# Editing a helical minibinder against a Brevundimonas DUF559 protein

The starting design is an 81-residue minibinder that lays its second helix across the helices and strands of its target, a DUF559 domain-containing protein from Brevundimonas.

Target sequence: MPDGISYTRAKAMRRVMTPPEARLWACLRGSRFRNLKYRRQHPVGPYILDFYCAAARLGVEIDGMGHASDEQAAHDRRRTAWLGGQGIKVIRLRAEDVRTELDGVLTFIGEAVRARLRD

Starting design: MKKLIKKFEKEIDKLPDPKHKMAMKLFFMNKVRDANDPFADNPSLSKKEKEEYIKKVIKKQKPRLKKFQKMDRKEAKKKKQ

Computed backbone of the complex, before any changes:
């Protein structure tokens, strides 16, 4: 089967960030957060992660308002399971939390990374 | 299951530091959301199994909550004149 479809999807989804994505990225880019490199819109197999820390094998995703259809929920479950099989953990944030509780979001990400780095 | 979640959320809400409160909510909700994904509910877990999973999640989160409680007590002491 053509991996090109997944690669093309990844390229098509590299676009202007939403406001919560931009807000979080400003904290993560350039290894600013705990000296770990994050990548934006990182492709992994058939999927694209909003942010990815390779050292911790940790994906960070910002969910929208959360009215996902059953199809979207099924896709997200398959996606999470597939990534888990690759040793990649995904944590999810709400856009509202990034907007209004950024310090707590950063605390969460930092502790999640620490747990992945074996202490 | 909703009662277990609400009870633990009330414990989290007692944390005085907003960033620690939010971090705990995110850890808990990420684990609870995995258990309550509409299609994750369907083939693998009965209602009873979901309750047992939530109890395990809460049990694993309590040491983290205690860590943040300790940090918040230390911060409160540093702020006293």
């Amino acid at each position: 089967m053509p991996d090109g479809i997944s690669y093309t999807r990844a390229k098509a989804m590299r676009r202007v960030m939403t406001p919560p994505e931009a807000r979080l990225w400003a904290c993560l880019r350039g290894s600013r957060f705990r000296n770990l490199k994050y990548r934006r819109q990182h492709p992994v197999g058939p999927y694209i992660l909003d942010f990815y820390c390779a050292a911790a094998r940790l994906g960070v995703e910002i969910d929208g308002m959360g009215h996902a259809s059953d199809e979207q929920a099924a896709h997200d479950r398959r996606r999470t399971a597939w990534l888990g099989g690759q040793g990649i953990k995904v944590i999810r944030l709400r856009a509202e939390d990034v907007r209004t509780e950024l310090d707590g979001v950063l605390t969460f990400i930092g502790e999640a990374v620490r747990a992945r780095l074996r202490d | 299951m909703k009662k277990l979640i609400k009870k633990f959320e009330k414990e989290i809400d007692k944390l005085p530091d907003p960033k620690h409160k939010m971090a705990m909510k995110l850890f808990f909700m990420n684990k609870v959301r995995d258990a309550n994904d509409p299609f994750a509910d369907n083939p693998s877990l009965s209602k009873k199994e979901k309750e047992e999973y939530i109890k395990k999640v809460i049990k694993k989160q309590k040491p983290r909550l205690k860590k943040f409680q300790k940090m918040d007590r230390k911060e409160a002491k540093k702020k006293k004149q």

The binder's Ala23, Leu26 and Phe27 gather around the target's Phe108, with Lys19 and Met22 extending the contact on one side. On the other, binder Asn30 hydrogen-bonds to the backbone of target Arg92, and binder Arg33 forms a salt bridge with target Asp63. From the binder's third helix, Lys67 and Phe68 reach the target's Glu111 and Thr107, respectively.

All structures and binding effects here come from computation, not experiment. Each variant makes edits to the reference, the best binder design so far, and is compared with it.

## 1. What do Asn30Asp and Arg33Glu do?

Prediction: The variant is expected to be a much weaker binder.

In the reference, Asn30 touches target Ile91 and bonds to the Arg92 backbone, while Arg33 pairs with target Asp63. The variant cannot be placed reliably. Glutamate probably repels Asp63, and aspartate lacks asparagine's side-chain hydrogen-bond donor, so either edit could matter.

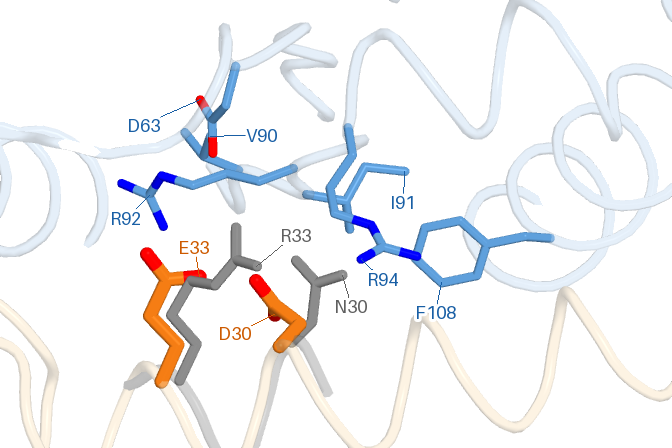
Asn30Asp and Arg33Glu overlaid on the reference pose, with old side chains gray, new ones orange, and target residues including Asp63, Ile91 and Arg92 blue. Dashes in these pictures mark polar contacts in a single prediction; the text goes by what most predictions agree on, which may be fewer bonds.

## 2. How do Lys19Glu and Ala23Gly fare?

Prediction: Together they are predicted to diminish binding sharply.

Lys19 normally rests against target Asp103, and Ala23 against target Thr107 and Phe108. No dependable pose emerges after the edits. Glutamate would bring like charges together, while glycine removes a packing methyl group and may loosen the helix.

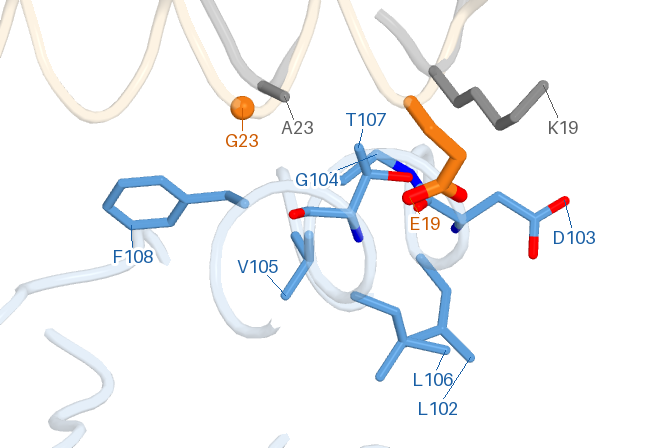
Lys19Glu and Ala23Gly overlaid on the reference pose near target Asp103, Thr107 and Phe108.

## 3. What follows from Leu26Phe, Asp34Ile, Ala40Arg and Lys67Tyr?

Prediction: This is a far poorer predicted binder.

Its placement is uncertain, leaving only the old contacts as clues. Phenylalanine may crowd leucine's spot among target Leu93, Val105 and Phe108. Arg40 would face the target's positive Arg77, and Tyr67 cannot keep the salt bridge to target Glu111. Asp34 has no regular partner to lose.

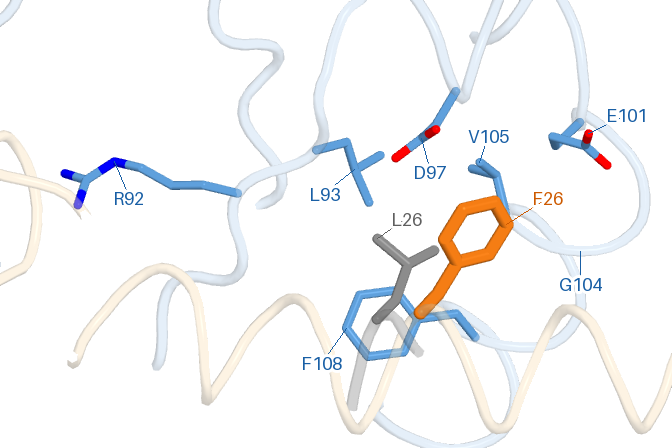
Leu26Phe among target Leu93, Val105 and Phe108.

## 4. What does Leu26Val do alone?

Prediction: The edit is predicted to diminish binding greatly.

Again, the binder finds no convincing position. Valine is hydrophobic but shorter than leucine and less suited to a helix, so it probably fills the space between target Leu93, Val105 and Phe108 less well.

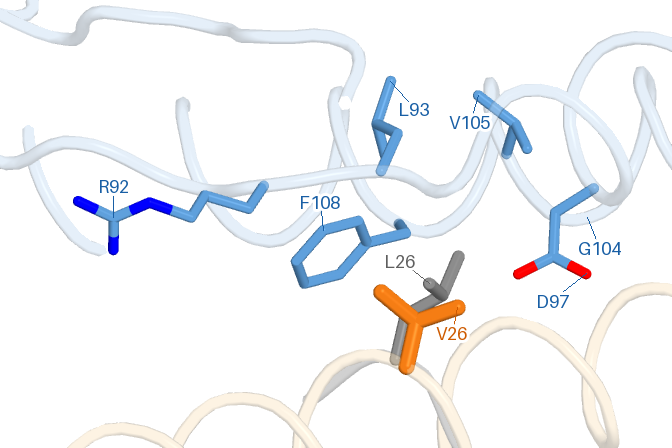
Leu26Val overlaid on the reference pose beside target Leu93, Val105 and Phe108.

## 5. How does Asp37Arg compare?

Prediction: Binding is expected to stay about the same.

Aspartate only grazes target Arg77, whereas arginine lies against it. Added contact between two positive side chains apparently brings no net benefit, and the starting design remains the reference.

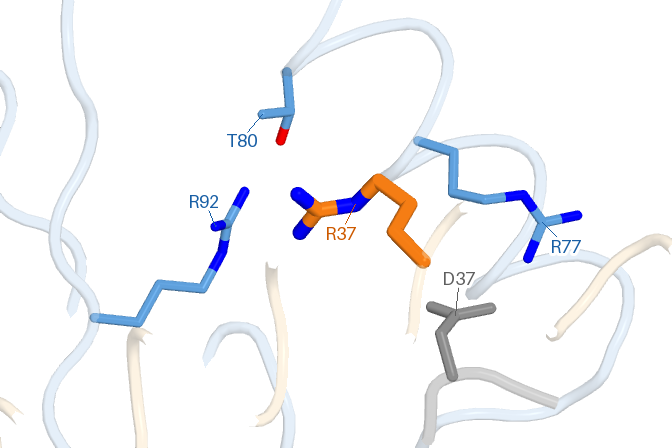
Asp37Arg near target Arg77, Thr80 and Arg92, with the old binder overlaid on the new pose.

## 6. What happens with Phe39His?

Prediction: The variant is a comparable predicted binder.

Phe39 has no lasting contact, while histidine touches target Asp70 and hydrogen-bonds to it. Such a bond may do little more than replace bonds to water. The edit is not kept.

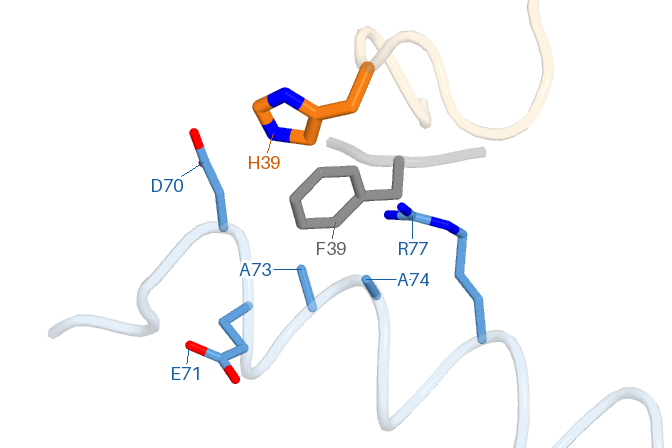
Phe39His near target Asp70, Ala73 and Ala74.

## 7. What do Lys31Ala and Lys66Glu do?

Prediction: The variant is expected to be a stronger binder, and it becomes the reference.

Lys31 sits close to the target's Lys89, and alanine removes that likely repulsion without adding a contact. Position 66 has no steady partner before or after. Relief of charge strain is plausible, though neither edit is tested alone.

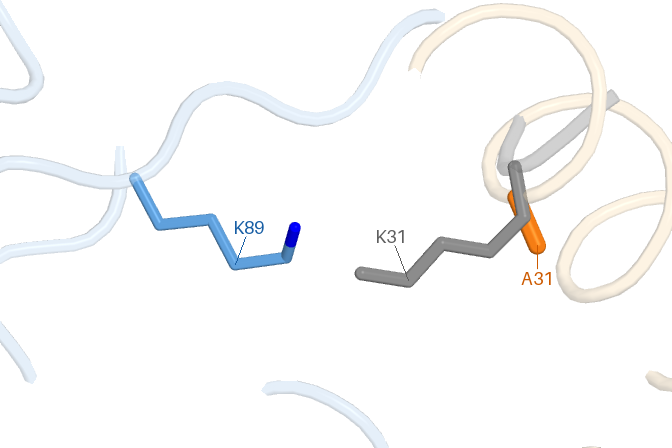
Lys31Ala beside target Lys89.

## 8. How do Met29Arg, Ile54Met, Pro63Val and Lys80Ala fare?

Prediction: The set is predicted to boost binding, and all four edits carry forward.

Arg29 keeps methionine's contact with target Arg94, despite their like charges, and adds a salt bridge to target Asp97. Meanwhile, binder Lys67 loses its bridge to target Glu111. The other edits lie in the third helix without steady target contacts, though replacing proline might stabilize that helix. The credit cannot be assigned to one edit.

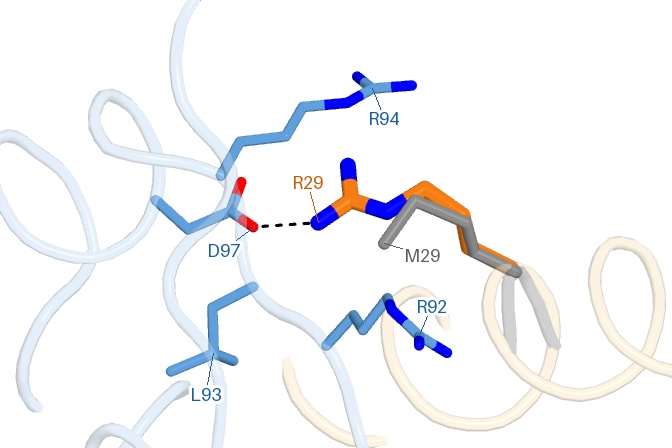
Met29Arg beside target Arg94 and Asp97.

## 9. What is the effect of Lys19Arg?

Prediction: Expected binding is essentially unchanged.

Both side chains lean on target Asp103. Each is long and positive, which probably makes them interchangeable beside this acidic residue. The reference keeps lysine.

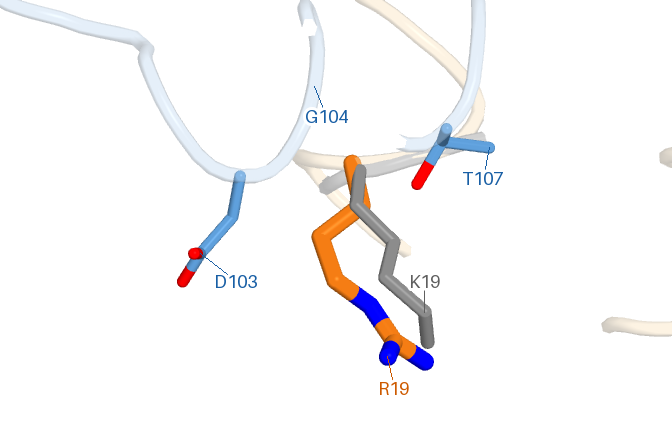
Lys19Arg near target Asp103, Gly104 and Thr107.

## 10. What comes of Arg33His and Asp37Asn?

Prediction: This variant is expected to bind about as well as the reference.

His33 gives up the salt bridge to target Asp63, but stays against target Arg92 without arginine's like charge and reaches target Met65. Position 37 still touches target Arg77. Binder Arg29 and Asn30 also meet Met65, Asn30 leaves target Ile91, and binder Asp34 pairs with Arg92. Gains and losses seem to cancel, and neither edit is kept.

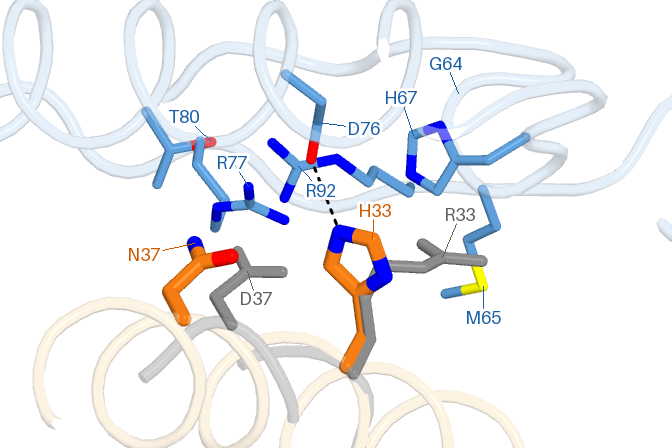
Arg33His and Asp37Asn near target Met65, Arg77 and Arg92.

## 11. What do Leu26Arg, Asp37Glu, Ala40Arg and Met71Arg do?

Prediction: They make a much poorer predicted binder.

Arg26 brings charge into the hydrophobic patch, loses target Val105 and pairs with target Asp97, while binder Arg29 loses Asp97 and target Arg94. Glu37 stays on target Arg77, and Arg71 gains a bridge to target Glu111. However, the new arginines at 26, 40 and 71 approach the target's Arg94, Arg77 and Arg114, respectively. Repulsion and disturbed packing probably outweigh the new bridges.

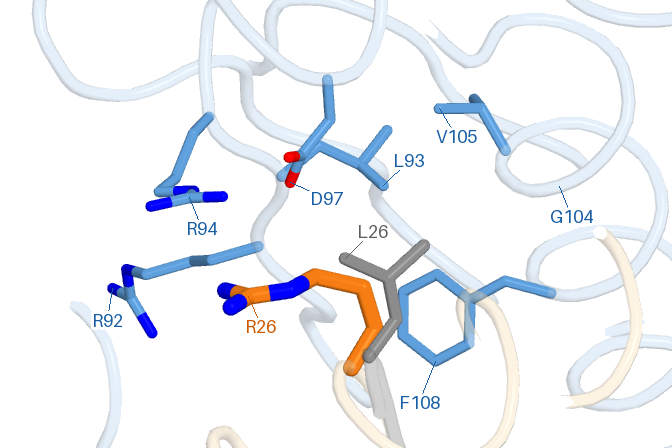
Leu26Arg among target Leu93, Arg94, Asp97 and Phe108.

## 12. How does Pro38His compare?

Prediction: The variant is a better predicted binder and becomes the reference.

Neither residue holds a contact with the target, so contacts do not explain the gain. Proline lacks the backbone hydrogen that helices use for bonding, and replacing it may help the second helix adopt its binding shape.

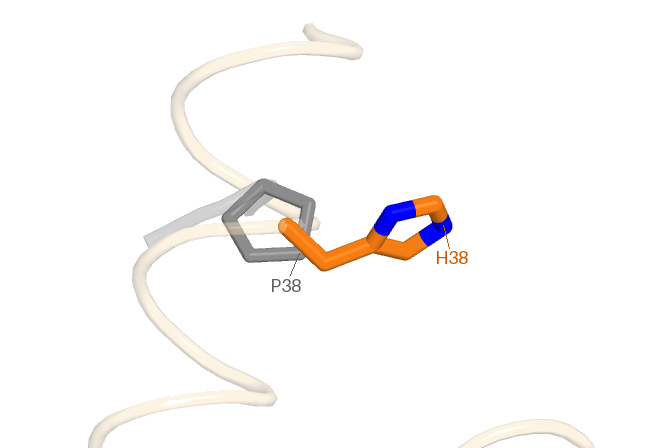
Pro38His, with no target residue near enough to draw.

## 13. What follows from Ala23Leu, Arg29Gln, Arg33Tyr and Asp37Ala?

Prediction: The combination is predicted to diminish binding steeply.

Leu23 keeps target Thr107 and Phe108, but Gln29 only brushes target Arg94 and Asp97. Tyr33 trades the bridge to target Asp63 for a hydrogen bond to target Thr80, which Ala37 now touches instead of Arg77. Binder Asn30 gains Phe108, while Lys19, Met22 and Leu26 lose the target's Asp103, Gly104 and Leu93, respectively. The bulkier Leu23 may be wedging the helix away.

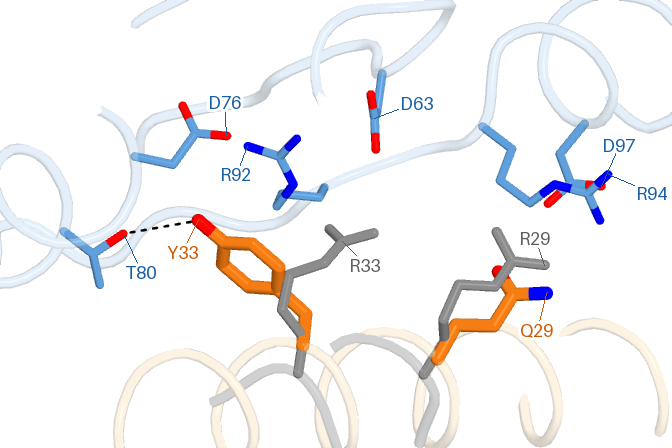
Arg33Tyr and Arg29Gln near target Asp63, Thr80, Arg92, Arg94 and Asp97.

## 14. How do Phe27Tyr, Arg29Asn, Asp41Lys and Arg64Gly fare?

Prediction: The result is expected to be a far weaker binder.

Tyr27 retains target Phe108 but loses Glu111 and Ala112, perhaps because its hydroxyl fits poorly. Asn29 no longer reaches target Arg94 or Asp97. Lys41 forfeits a salt bridge to target Arg77 and merely skims target Ala81, while Gly64 drops a faint contact with target Ala115. Several of these losses may contribute.

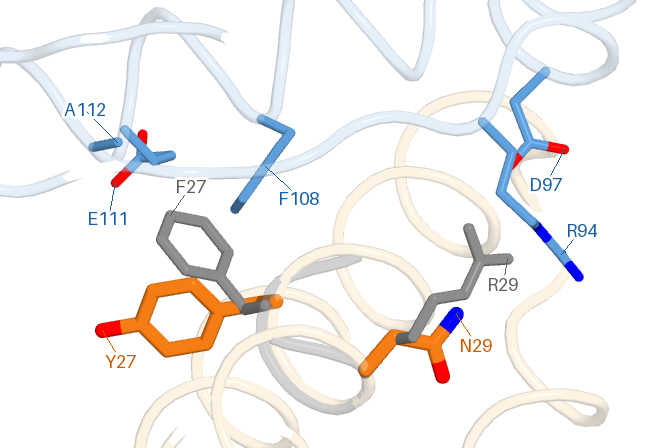
Phe27Tyr and Arg29Asn near target Arg94, Asp97, Phe108, Glu111 and Ala112.

## 15. What happens with Ala23Pro and Arg33Ile?

Prediction: This pair yields a much poorer predicted binder.

Pro23 adds target Gly104 to alanine's contacts, but may distort the helix, and binder Lys19 loses target Asp103. Ile33 keeps neither the bridge to target Asp63 nor the contact with target Arg92. Either edit could be responsible.

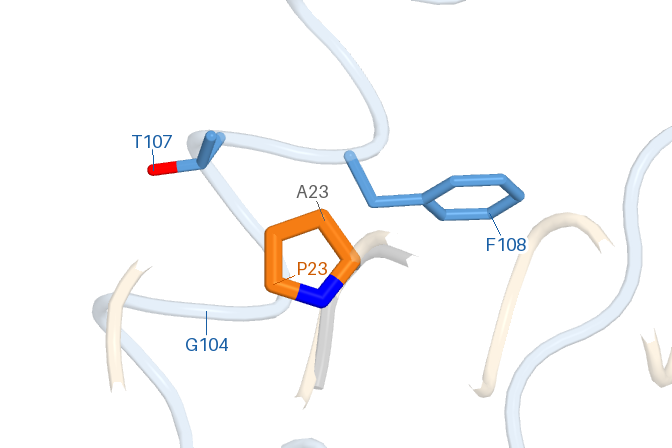
Ala23Pro beside target Gly104, Thr107 and Phe108.

## 16. What does Leu26Val do in the current reference?

Prediction: The variant is expected to be a weaker binder.

This time a pose is available: valine touches target Phe108 but loses Leu93 and Val105. The penalty is smaller than in variant 4, and the lost contacts support the idea that leucine's reach matters.

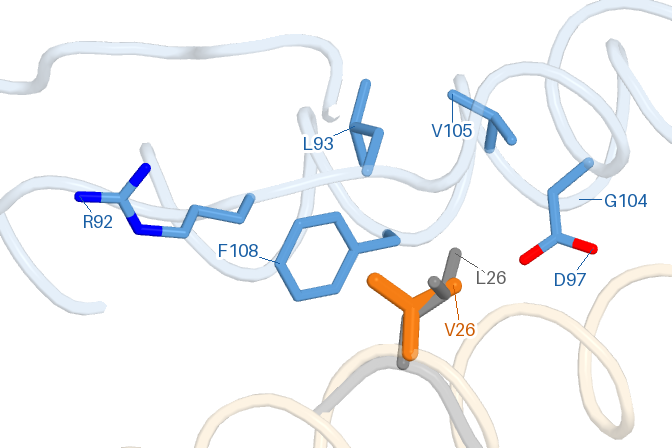
Leu26Val among target Leu93, Val105 and Phe108.

## 17. What comes of Lys19Trp and Asp37Glu?

Prediction: These edits are predicted to diminish binding substantially.

Position 19 still touches target Asp103, and position 37 target Arg77, so the contacts offer no clear explanation. Swapping a positive charge for a bulky ring beside Asp103 may be costly, but the longer acid at 37 could also contribute.

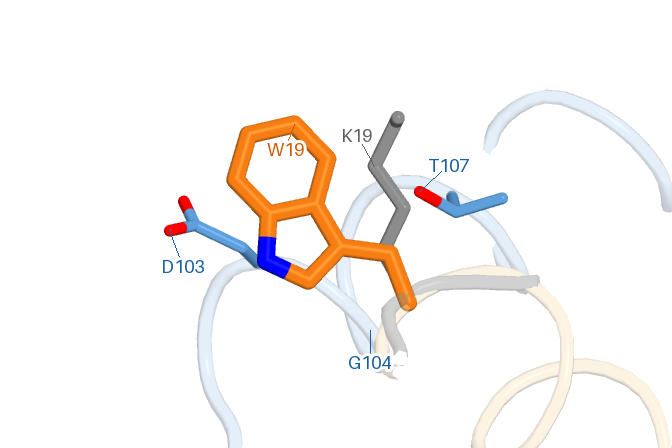
Lys19Trp near target Asp103, Gly104 and Thr107.

## 18. What is the effect of Met22Phe?

Prediction: Little change in binding is expected.

Phenylalanine covers target Asp97, Glu101 and Gly104 just as methionine does, suggesting that either sizeable nonpolar side chain serves here. Methionine stays.

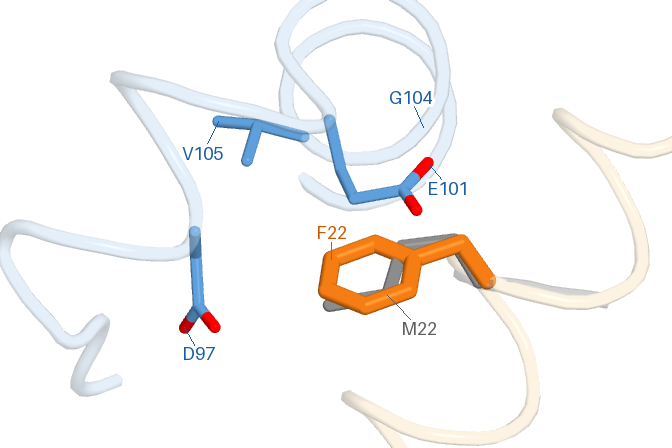
Met22Phe beside target Asp97, Glu101 and Gly104.

## 19. What does Arg29Gln do alone?

Prediction: Predicted binding holds roughly level, and the reference keeps arginine.

Glutamine makes only glancing contact with target Arg94 and Asp97. Losing attraction to Asp97 may be offset by losing repulsion from Arg94. This cautions against crediting that salt bridge for variant 8, or blaming Arg29Gln alone for variant 13.

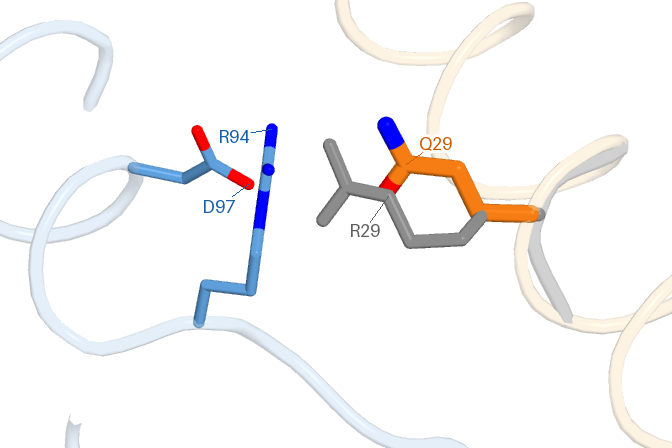
Arg29Gln beside target Arg94 and Asp97.

## The final design and what this target wants

The best design is variant 12, a far better predicted binder than the start. It carries Met29Arg, Lys31Ala, Pro38His, Ile54Met, Pro63Val, Lys66Glu and Lys80Ala.

Final design: MKKLIKKFEKEIDKLPDPKHKMAMKLFFRNAVRDANDHFADNPSLSKKEKEEYMKKVIKKQKVRLEKFQKMDRKEAKKKAQ

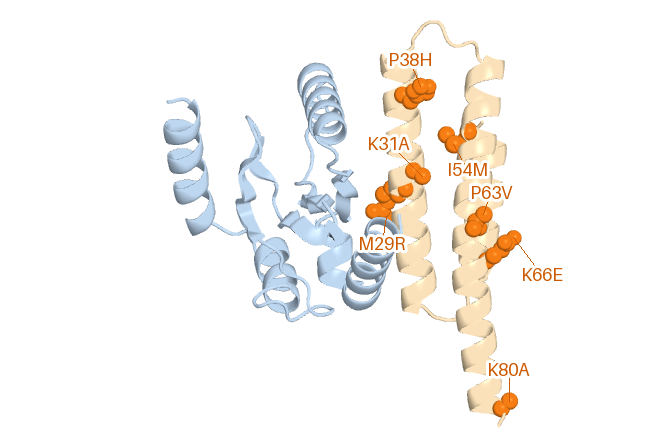
The final complex, with the target pale blue, the binder pale orange and side chains that differ from the start as orange spheres.

The predictions favor a helix with a closely fitted hydrophobic face around target Phe108. The clearest preference is leucine at binder position 26, long enough to reach target Leu93 and Val105. A small Ala23 and an aromatic Phe27 also appear favored, although their replacements always come with other edits. Position 22 accepts methionine or phenylalanine.

Around that core, the favored designs place lysine or arginine at 19 beside target Asp103, Asn30 on the target's Arg92 backbone, and Arg33 against target Asp63, though histidine at 33 is tolerated alongside Asp37Asn. In the final model, binder Asp34 and Asp41 pair with target Lys89 and Arg77, respectively. Position 29 takes arginine or glutamine.

The predicted gains leave the core intact: histidine replaces proline at 38, and, as part of combined edits, another proline goes and a lysine is removed from beside target Lys89. The predictions argue against shortening Leu26 and, less directly, against charge or extra bulk in the core, glycine or proline at 23, and charge reversals facing target Asp63 or Asp103.